Client: Which surface does the binder cover on the target, the DUF4259 domain-containing protein from Gammaproteobacteria? The binder is a nanobody, and both chains are numbered sequentially.
Target sequence: MAMGTWSFGNFDNDDAADHIAEIGQQLIGQIKEIIANDSKLEPDEPESAIVLCNMEILCCLVDGIKTRDVFLPLGPLPTGDTVKQWKEKYLTIWDSYIDGLAPDKEYKQLRRQIISETFDRFLFLVSYRESA
Starting binder sequence: QVQLQESGGGLVQPGGSLRLSCAASGFTDSIWGMRWYRQAPGEEREFVAFIFVLEGSTNYADSVKGRFTISRDNGKNTLYLQMNSLKPEDTAVYFCVASSLFSPDSWGQGTQVTVSS

Predicted structure:
């Protein structure tokens, strides 16, 4: 087995691990940058969608990419406490602005549930990685 | 794979109560969320309740808030739905659903709840 390689899959080597870690850090970096700016979290701003998309993408990468390590090397993840703070901030702003967009009642209810679960799934992921 | 089996359905009068159970088995360590859905004949599936595994925080459909309570046991392998103040519109097949990090959602086969006088 070559140095820095541990199997024959595309993600079973150091170069691939470095690559996916860079992608992971770019996705996390966008979340951090957007959440730091309250106006970008208003529901009709495109950046507010990116926060949710990136958390889901990070979960999908862990689910879809197999390597001999149980932990895909995404680089440093935020702490569980940080994700909780992100969720609280995001939903506080979403709640304060959403009615100004005159949403359908059913859409508002279901969309809020999806947003909340997106944060919960990501919180579970970062907590699962910490406890392993 | 996660296997789910619901129980506790039945016939009850309006204003009555039922408690649904869902036993989870298999690879349960990566389950991050559990929920109940329901489906009446000829209708789309409707969200009922959700519980987040780590913190136990919950969310409910507006139609059941204050009447239904989702919970998990101390062993973490059984999900419950306590249904109080039942109405005819609660009549449906109720499904237990588990969401895992590493696989698609797992669904039980459902249990029938009928609210009728």
């Amino acid at each position: 087995m070559a140095m820095g390689t541990w199997s024959f899959g595309n993600f079973d080597n150091d170069d691939a691990a470095d690559h996916i870690a860079e992608i992971g850090q770019q996705l996390i970096g966008q979340i951090k940058e957007i959440i730091a700016n309250d106006s970008k979290l208003e529901p009709d701003e495109p950046e507010s969608a990116i926060v949710l998309c990136n958390m889901e993408i990070l979960c999908c990468l862990v689910d879809g990419i197999k390597t001999r390590d149980v932990f895909l090397p995404l680089g440093p993840l935020p702490t569980g406490d940080t994700v909780k703070q992100w969720k609280e901030k995001y939903l506080t702003i979403w709640d304060s602005y959403i009615d100004g967009l005159a949403p359908d009642k059913e859409y508002k209810q279901l969309r809020r549930q999806i947003i909340s679960e997106t944060f919960d799934r990501f919180l579970f992921l970062v907590s699962y990685r910490e406890s392993a | 794979q996660v296997q789910l089996q619901e129980s506790g359905g039945g016939l009850v009068q309006p204003g009555g109560s039922l408690r649904l159970s869902c036993a989870a088995s298999g690879f349960t360590d990566s389950i991050w969320g559990m929920r109940w859905y329901r489906q009446a004949p000829g209708e789309e599936r409707e969200f009922v309740a959700f519980i987040f595994v780590l913190e136990g925080s919950t969310n409910y459909a507006d139609s059941v808030k204050g009447r239904f309570t989702i919970s998990r046991d101390n062993g973490k392998n059984t999900l419950y739905l306590q249904m109080n103040s039942l109405k005819p519109e609660d009549t449906a097949v109720y499904f237990c659903v588990a969401s895992s990090l590493f696989s698609p959602d797992s669904w039980g086969q459902g249990t029938q709840v009928t609210v009728s006088s």

Consultant: Mostly a helical face. Target residues L123, F124, L125 and Y128 form a greasy strip, continued by V62, V70 and F71. Beside it lie acidic E117 and D120, with R121, Q113 and K84 close by. The binder's CDR1 brings W32 onto E117, D120, R121 and F124, and R35 into a salt bridge with E117. From CDR2, F50 lies on E117, F52 on D120 and L123, and L54 on L123 and F124, while E55 pairs with K84. From CDR3, L101 covers F124, L125 and Y128, and F102 covers V62 and Y128. A structure prediction model generated these poses and every binding outcome discussed here; nothing is measured.

Client: Take I31->Q + L54->I + L101->V + F102->L. Which better describes this variant: a stronger binder than the working design, or a weaker one?

Consultant: A weaker one, by a wide predicted margin, so the starting sequence remains the working design. The model settles on no reliable placement, so there are no new contacts to read. One inference is that shrinking L101 and F102 together leaves the target's greasy strip poorly filled, but four substitutions share the result.

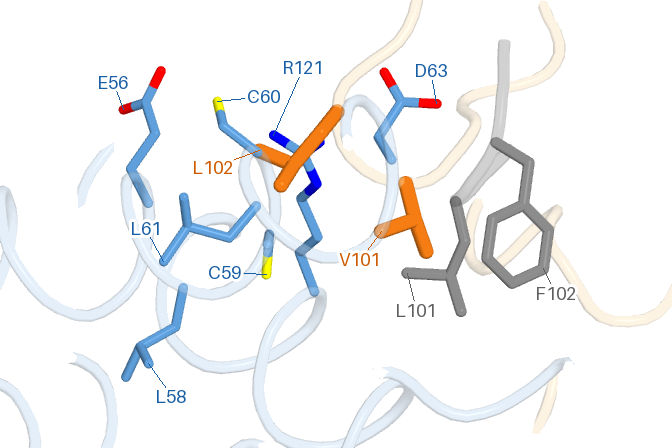
Close-up of L101->V and F102->L laid onto the earlier design's pose, old side chains gray, new ones orange and target residues, including L61, D63 and R121, blue. These views use one predicted model apiece and draw its polar contacts as dashes; only those that persist from model to model count as bonds in the text.

Client: What is the expected binding outcome of S30->N + E55->D + L101->I + F102->L?

Consultant: Probably much diminished binding, and the working design stands. N30 keeps the light touch of S30 on F124 and Y128. D55 loses the salt bridge to K84, I101 loses Y128, and L102 only grazes V62, D63, K66 and Y128. Leucine's smaller, non-aromatic side chain may cover this patch less well than phenylalanine, though the substitutions cannot be separated.

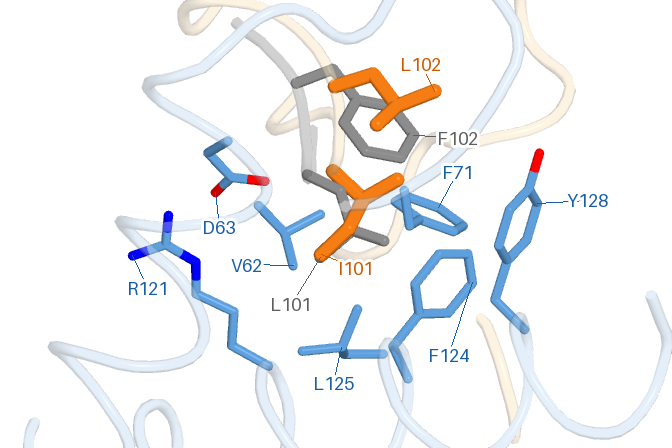
Close-up of L101->I and F102->L with target residues including V62, D63, F124 and Y128.

Client: Would one anticipate the D29->N + L101->I variant to bind the target less well than the working design?

Consultant: Yes, the model predicts weaker binding, and neither substitution is kept. N29 touches F124 and Y128 as lightly as D29 does. I101 still packs against F124 and L125 but gives up Y128. Isoleucine branches nearer the backbone than leucine, which may suit this spot less; the lost charge at position 29 could also matter.

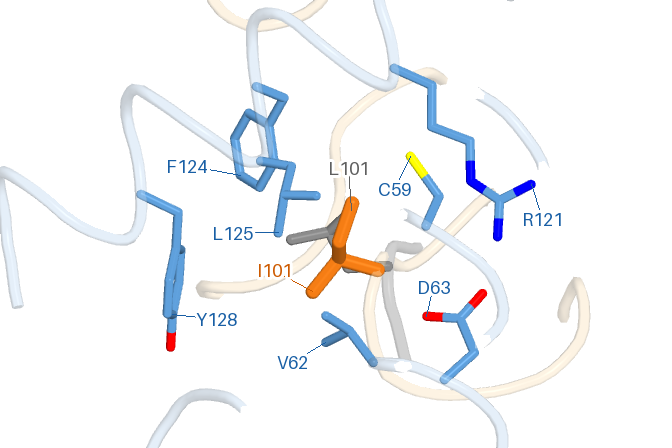
Close-up of L101->I with target residues including V62, F124, L125 and Y128.

Client: Now W32->Q + F50->D + L101->F + F102->W. Is this variant better described as a stronger binder than the working design, or a weaker one?

Consultant: A weaker one, and the predicted loss is large; the working design is unchanged. No dependable pose emerges, so the contacts cannot say which substitution is at fault. A plausible contributor is D50, which would put a negative charge where F50 lies against the target's E117.

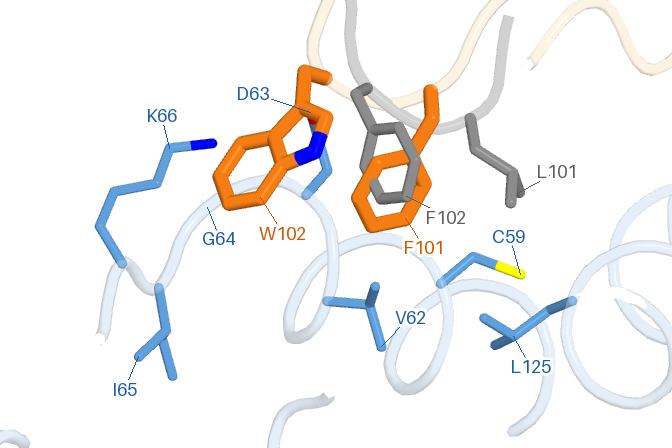
Close-up of L101->F and F102->W laid onto the earlier design's pose, with target residues including V62, D63, K66 and L125.

Client: What binding outcome is expected of D29->M + I31->W + W32->K + F102->R?

Consultant: Probably severely diminished binding, so nothing is carried forward. Again the model finds no trustworthy pose. The variant replaces two aromatic contact residues, W32 and F102, with charged ones, and that probably suits the apolar parts of the surface badly. The shares of M29 and W31 remain unknown.

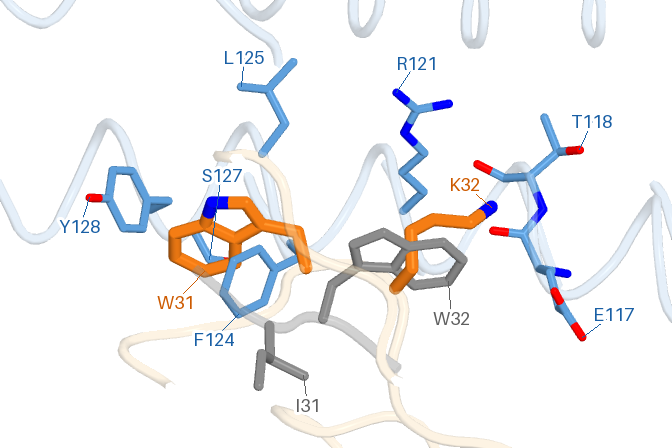
Close-up of W32->K and I31->W laid onto the earlier design's pose, with target residues including E117, R121, F124 and Y128.

Client: Would one expect S30->G + F52->P + L101->F + F102->L to bind less well than the working design?

Consultant: Yes, a predicted loss of binding, and the working design stays. F101 swings onto C59, D63, F71 and R121 while holding F124, and L102 packs on D63 and K66, with its backbone hydrogen-bonding to D63. Yet P52 merely grazes D120 and loses L123, W32 loses D120, and L54 loses L123. Proline offers much less apolar surface than phenylalanine, which may be part of the cost.

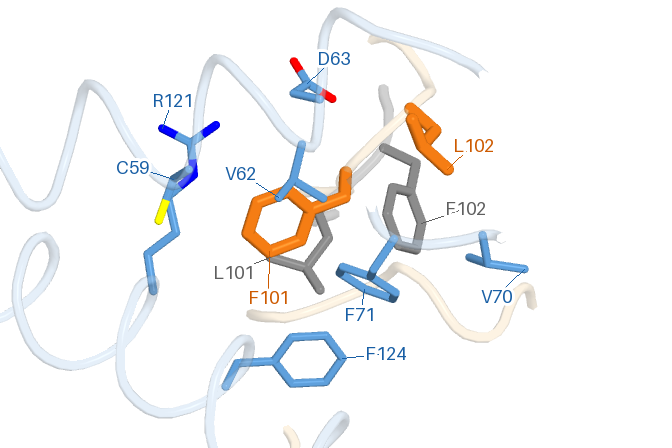
Close-up of L101->F and F102->L with target residues including D63, F71, R121 and F124.

Client: Which better describes the F50->Y variant: a stronger binder than the working design, or a weaker one?

Consultant: A stronger one, according to the prediction, and Y50 joins the working design. F50 packs only on E117; Y50 keeps that contact, adds Q113 and hydrogen-bonds to D120. As the only substitution, it earns the credit. The likely reason is that tyrosine retains the aromatic ring and adds a polar hydroxyl beside an acidic residue.

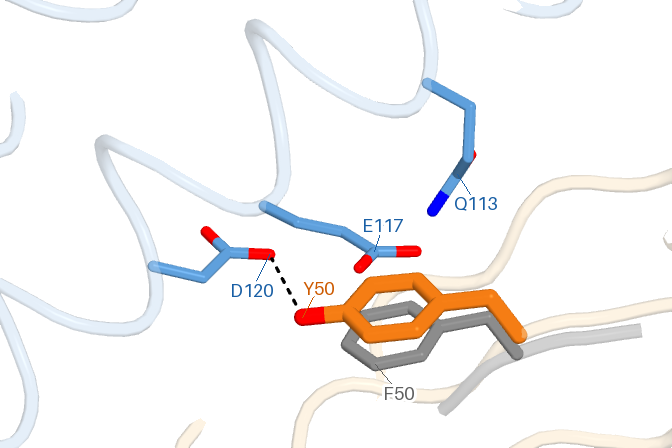
Close-up of F50->Y with target residues Q113, E117 and D120.

Client: With Y50 in place, what is the expected outcome of S30->G + V53->T?

Consultant: Probably improved binding, and both substitutions are carried forward. The contacts explain little: G30 grazes F124 just as S30 does, and T53 gains only a light touch on the same residue. The prediction does not show which of the two matters.

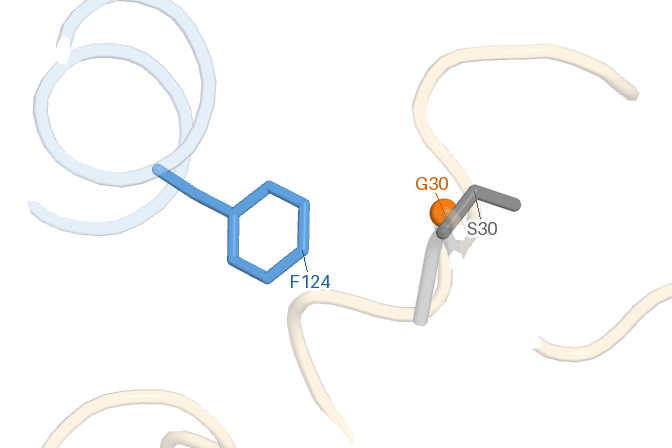
Close-up of S30->G with target residue F124.

Client: Would one anticipate T28->I + G56->D + S99->G + S100->V, added to that design, to bind the target less well?

Consultant: No; better binding is predicted, and all four enter the working design. Only V100 comes near the target, lightly touching D63. Elsewhere F27 now packs on Y128, F47 on L110 and F102 on V62, while F52 and L54 let go of F124. These shifts may contribute, but the contacts do not reveal how, or which substitution is responsible.

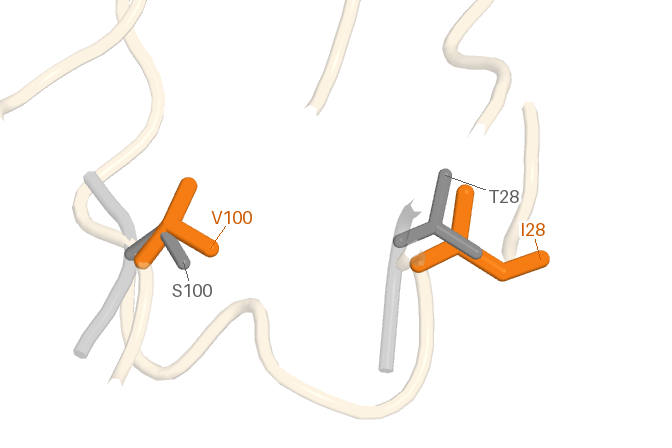
Close-up of S100->V and T28->I, with no target residue close enough to be drawn.

Client: Consider Y50->I + L54->H + N59->Q + F102->L. Is it a stronger binder than the working design, or a weaker one?

Consultant: A weaker one, with a large predicted drop, so the working design holds. I50 keeps E117 but loses Q113 and the hydrogen bond to D120, which isoleucine's side chain cannot make. H54 only skims K84, L123 and S127. Q59 exchanges its Q113 contacts for a hydrogen bond to S116. L102 keeps V62 and the backbone hydrogen bond to D63, but loses V70, F71, Y128 and the backbone bond to K66. The blame cannot be divided.

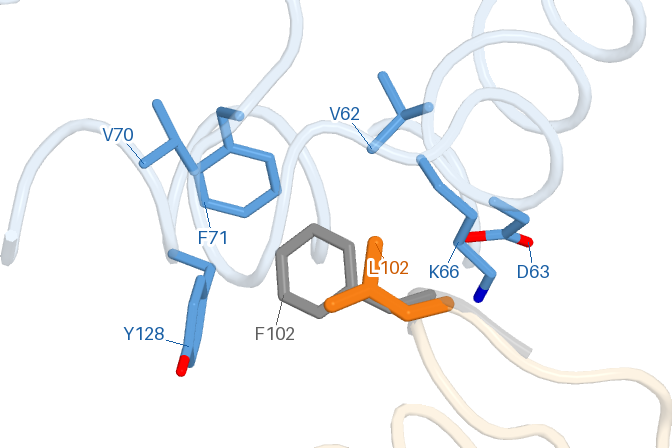
Close-up of F102->L with target residues including V62, D63, F71 and Y128.

Client: What is the expected binding outcome of W32->Y + T53->V?

Consultant: Probably greatly diminished binding, by the prediction; W32 and T53 stay. Y32 holds R121 and F124 but loses E117, and F27 loses Y128. V53 actually packs more fully on F124, as does L54. Tyrosine's smaller aromatic surface is a reasonable suspect, though the loss of T53 is not ruled out.

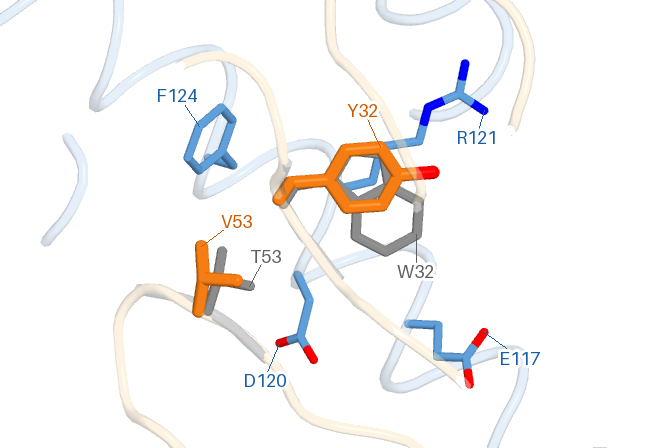
Close-up of W32->Y and T53->V with target residues E117, D120, R121 and F124.

Client: Would one anticipate D29->S + R35->P + V100->T + L101->R to bind less well than the working design?

Consultant: Yes, a large loss of binding is predicted, and the working design is kept. No confident arrangement emerges. Proline has no charge with which to replace R35's salt bridge to E117, a likely handicap, but the other three substitutions may contribute.

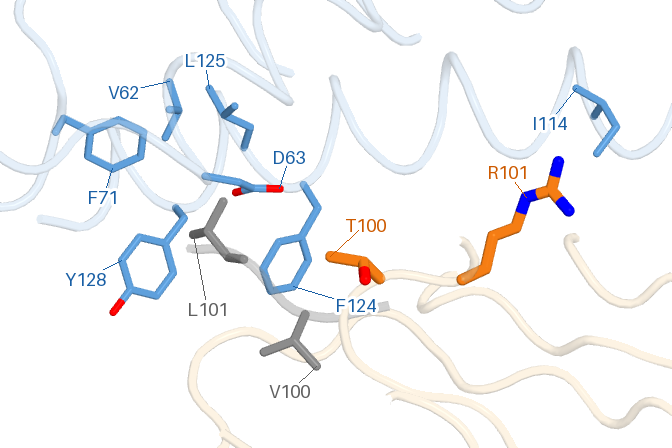
Close-up of L101->R and V100->T laid onto the earlier design's pose, with target residues including D63, F71, F124 and Y128.

Client: Which describes the E55->I variant best: stronger than the working design, weaker, or neither?

Consultant: Neither; it is predicted to bind about equally well, and the working design keeps E55. I55 loses the salt bridge to K84 and makes no steady contact, and N59 no longer packs on Q113. With just one substitution made, the inference is that this salt bridge adds little to predicted binding.

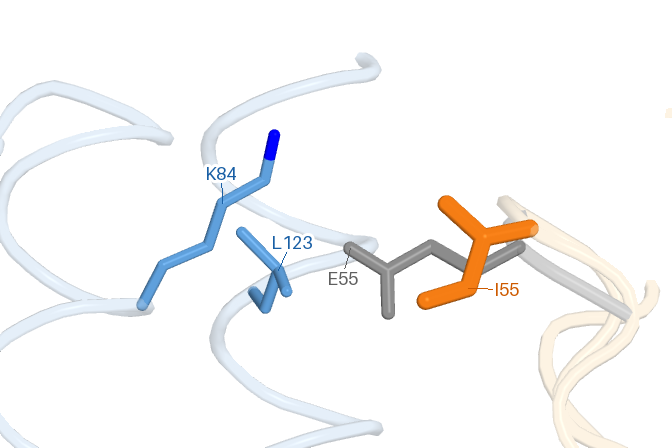
Close-up of E55->I with target residues K84 and L123.

Client: What outcome is expected of F27->W + L101->R?

Consultant: Probably greatly diminished binding, so neither is adopted. W27 loses F27's contact with Y128. R101 forms a salt bridge with D63 and still packs on F124, but gives up L125 and Y128. The new charge pairing apparently does not repay the losses, perhaps because arginine suits a greasy strip poorly. W27 may share the blame.

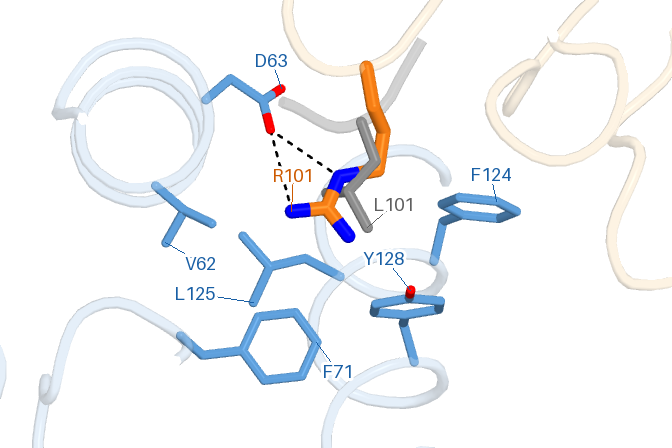
Close-up of L101->R with target residues including D63, F124, L125 and Y128.

Client: Would I31->K + N59->Q + L101->K + F102->Y be expected to bind less well than the working design?

Consultant: Yes, far less well by the prediction, and the working design is untouched. The pose is too uncertain to interpret. Lysine's positive charge probably fits badly where L101 meets F124, L125 and Y128, but no single substitution can be held responsible.

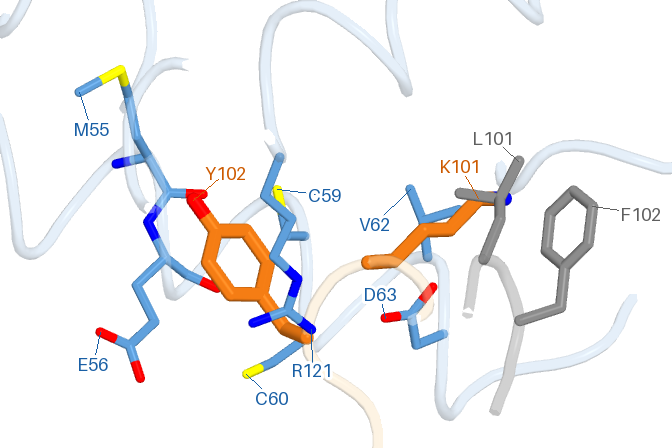
Close-up of F102->Y and L101->K laid onto the earlier design's pose, with target residues including C59, V62, D63 and R121.

Client: Which better describes E55->P + F102->Y: a stronger binder than the working design, or a weaker one?

Consultant: A weaker one, by prediction, and neither is carried forward. Y102 keeps V62 and the backbone hydrogen bond to D63 but loses V70, F71, Y128 and the backbone bond to K66. P55 just brushes K84, and L54 moves from L123 to F124. Tyrosine's polar hydroxyl may sit poorly in this apolar area. E55->I has almost no predicted cost, which hints at Y102, but proline could do harm of its own.

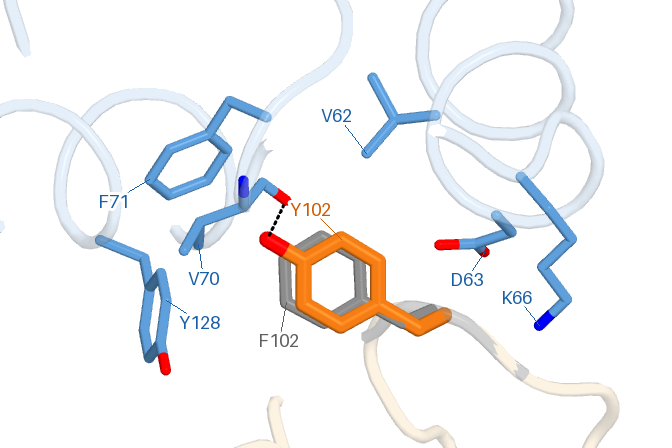
Close-up of F102->Y with target residues including V62, K66, V70, F71 and Y128.

Client: And the expected binding outcome of D29->I + L54->I + L101->W + F102->R?

Consultant: Probably much diminished binding; the working design stays as it is. With no reliable pose, there are no contacts to compare. Placing a charge at F102, among V62, V70, F71 and Y128, is a likely problem, though the other substitutions could matter too.

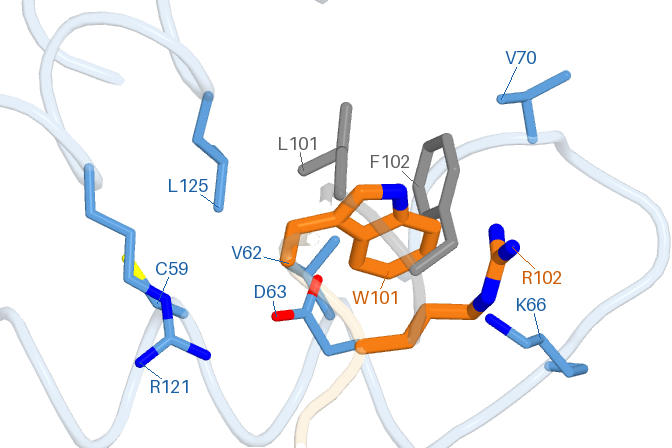
Close-up of F102->R and L101->W laid onto the earlier design's pose, with target residues including V62, D63, K66 and V70.

Client: Which design is best overall?

Consultant: The one carrying F50->Y, S30->G, V53->T, T28->I, G56->D, S99->G and S100->V. It is predicted to bind far better than the starting design, though whether it binds in reality is unknown.
Final binder sequence: QVQLQESGGGLVQPGGSLRLSCAASGFIDGIWGMRWYRQAPGEEREFVAYIFTLEDSTNYADSVKGRFTISRDNGKNTLYLQMNSLKPEDTAVYFCVAGVLFSPDSWGQGTQVTVSS

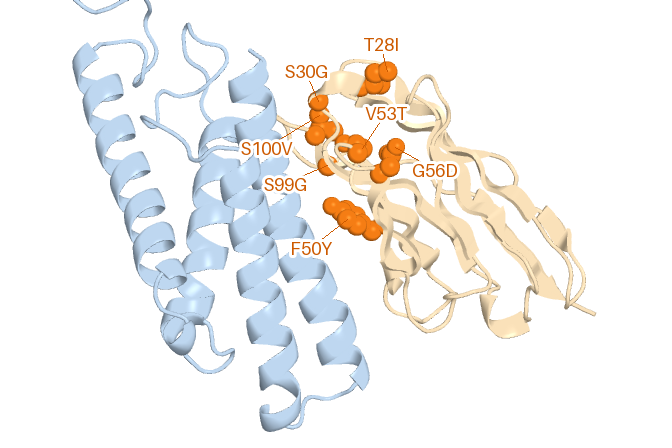
The whole final complex, target pale blue and binder pale orange, with side chains that differ from the start as orange spheres.

Client: What, then, does this target want from a binder?

Consultant: The predictions favor apolar side chains over the greasy strip: leucine at 101 and phenylalanine at 102. Every replacement tried there, whether smaller, larger, polar or charged, accompanies a predicted loss, but always alongside other substitutions, so the preference is strong rather than proven. Position 32 favors tryptophan, with the same caveat. Position 50 gives the clearest lesson: an aromatic ring with a hydroxyl, reaching D120 beside E117. Keeping R35 opposite E117 looks sensible, though its only replacement comes in a group. L54 and F52 also seem worth keeping as apolar contacts, on similarly mixed evidence. E55 looks open to change, since isoleucine is predicted to do as well, but that does not clear every residue. The things to avoid are charges set into the apolar strip, acidic groups facing E117, and the assumption that a new contact or salt bridge makes up for lost packing. Finally, residues with little or no target contact can accompany predicted gains, for reasons the contacts leave open.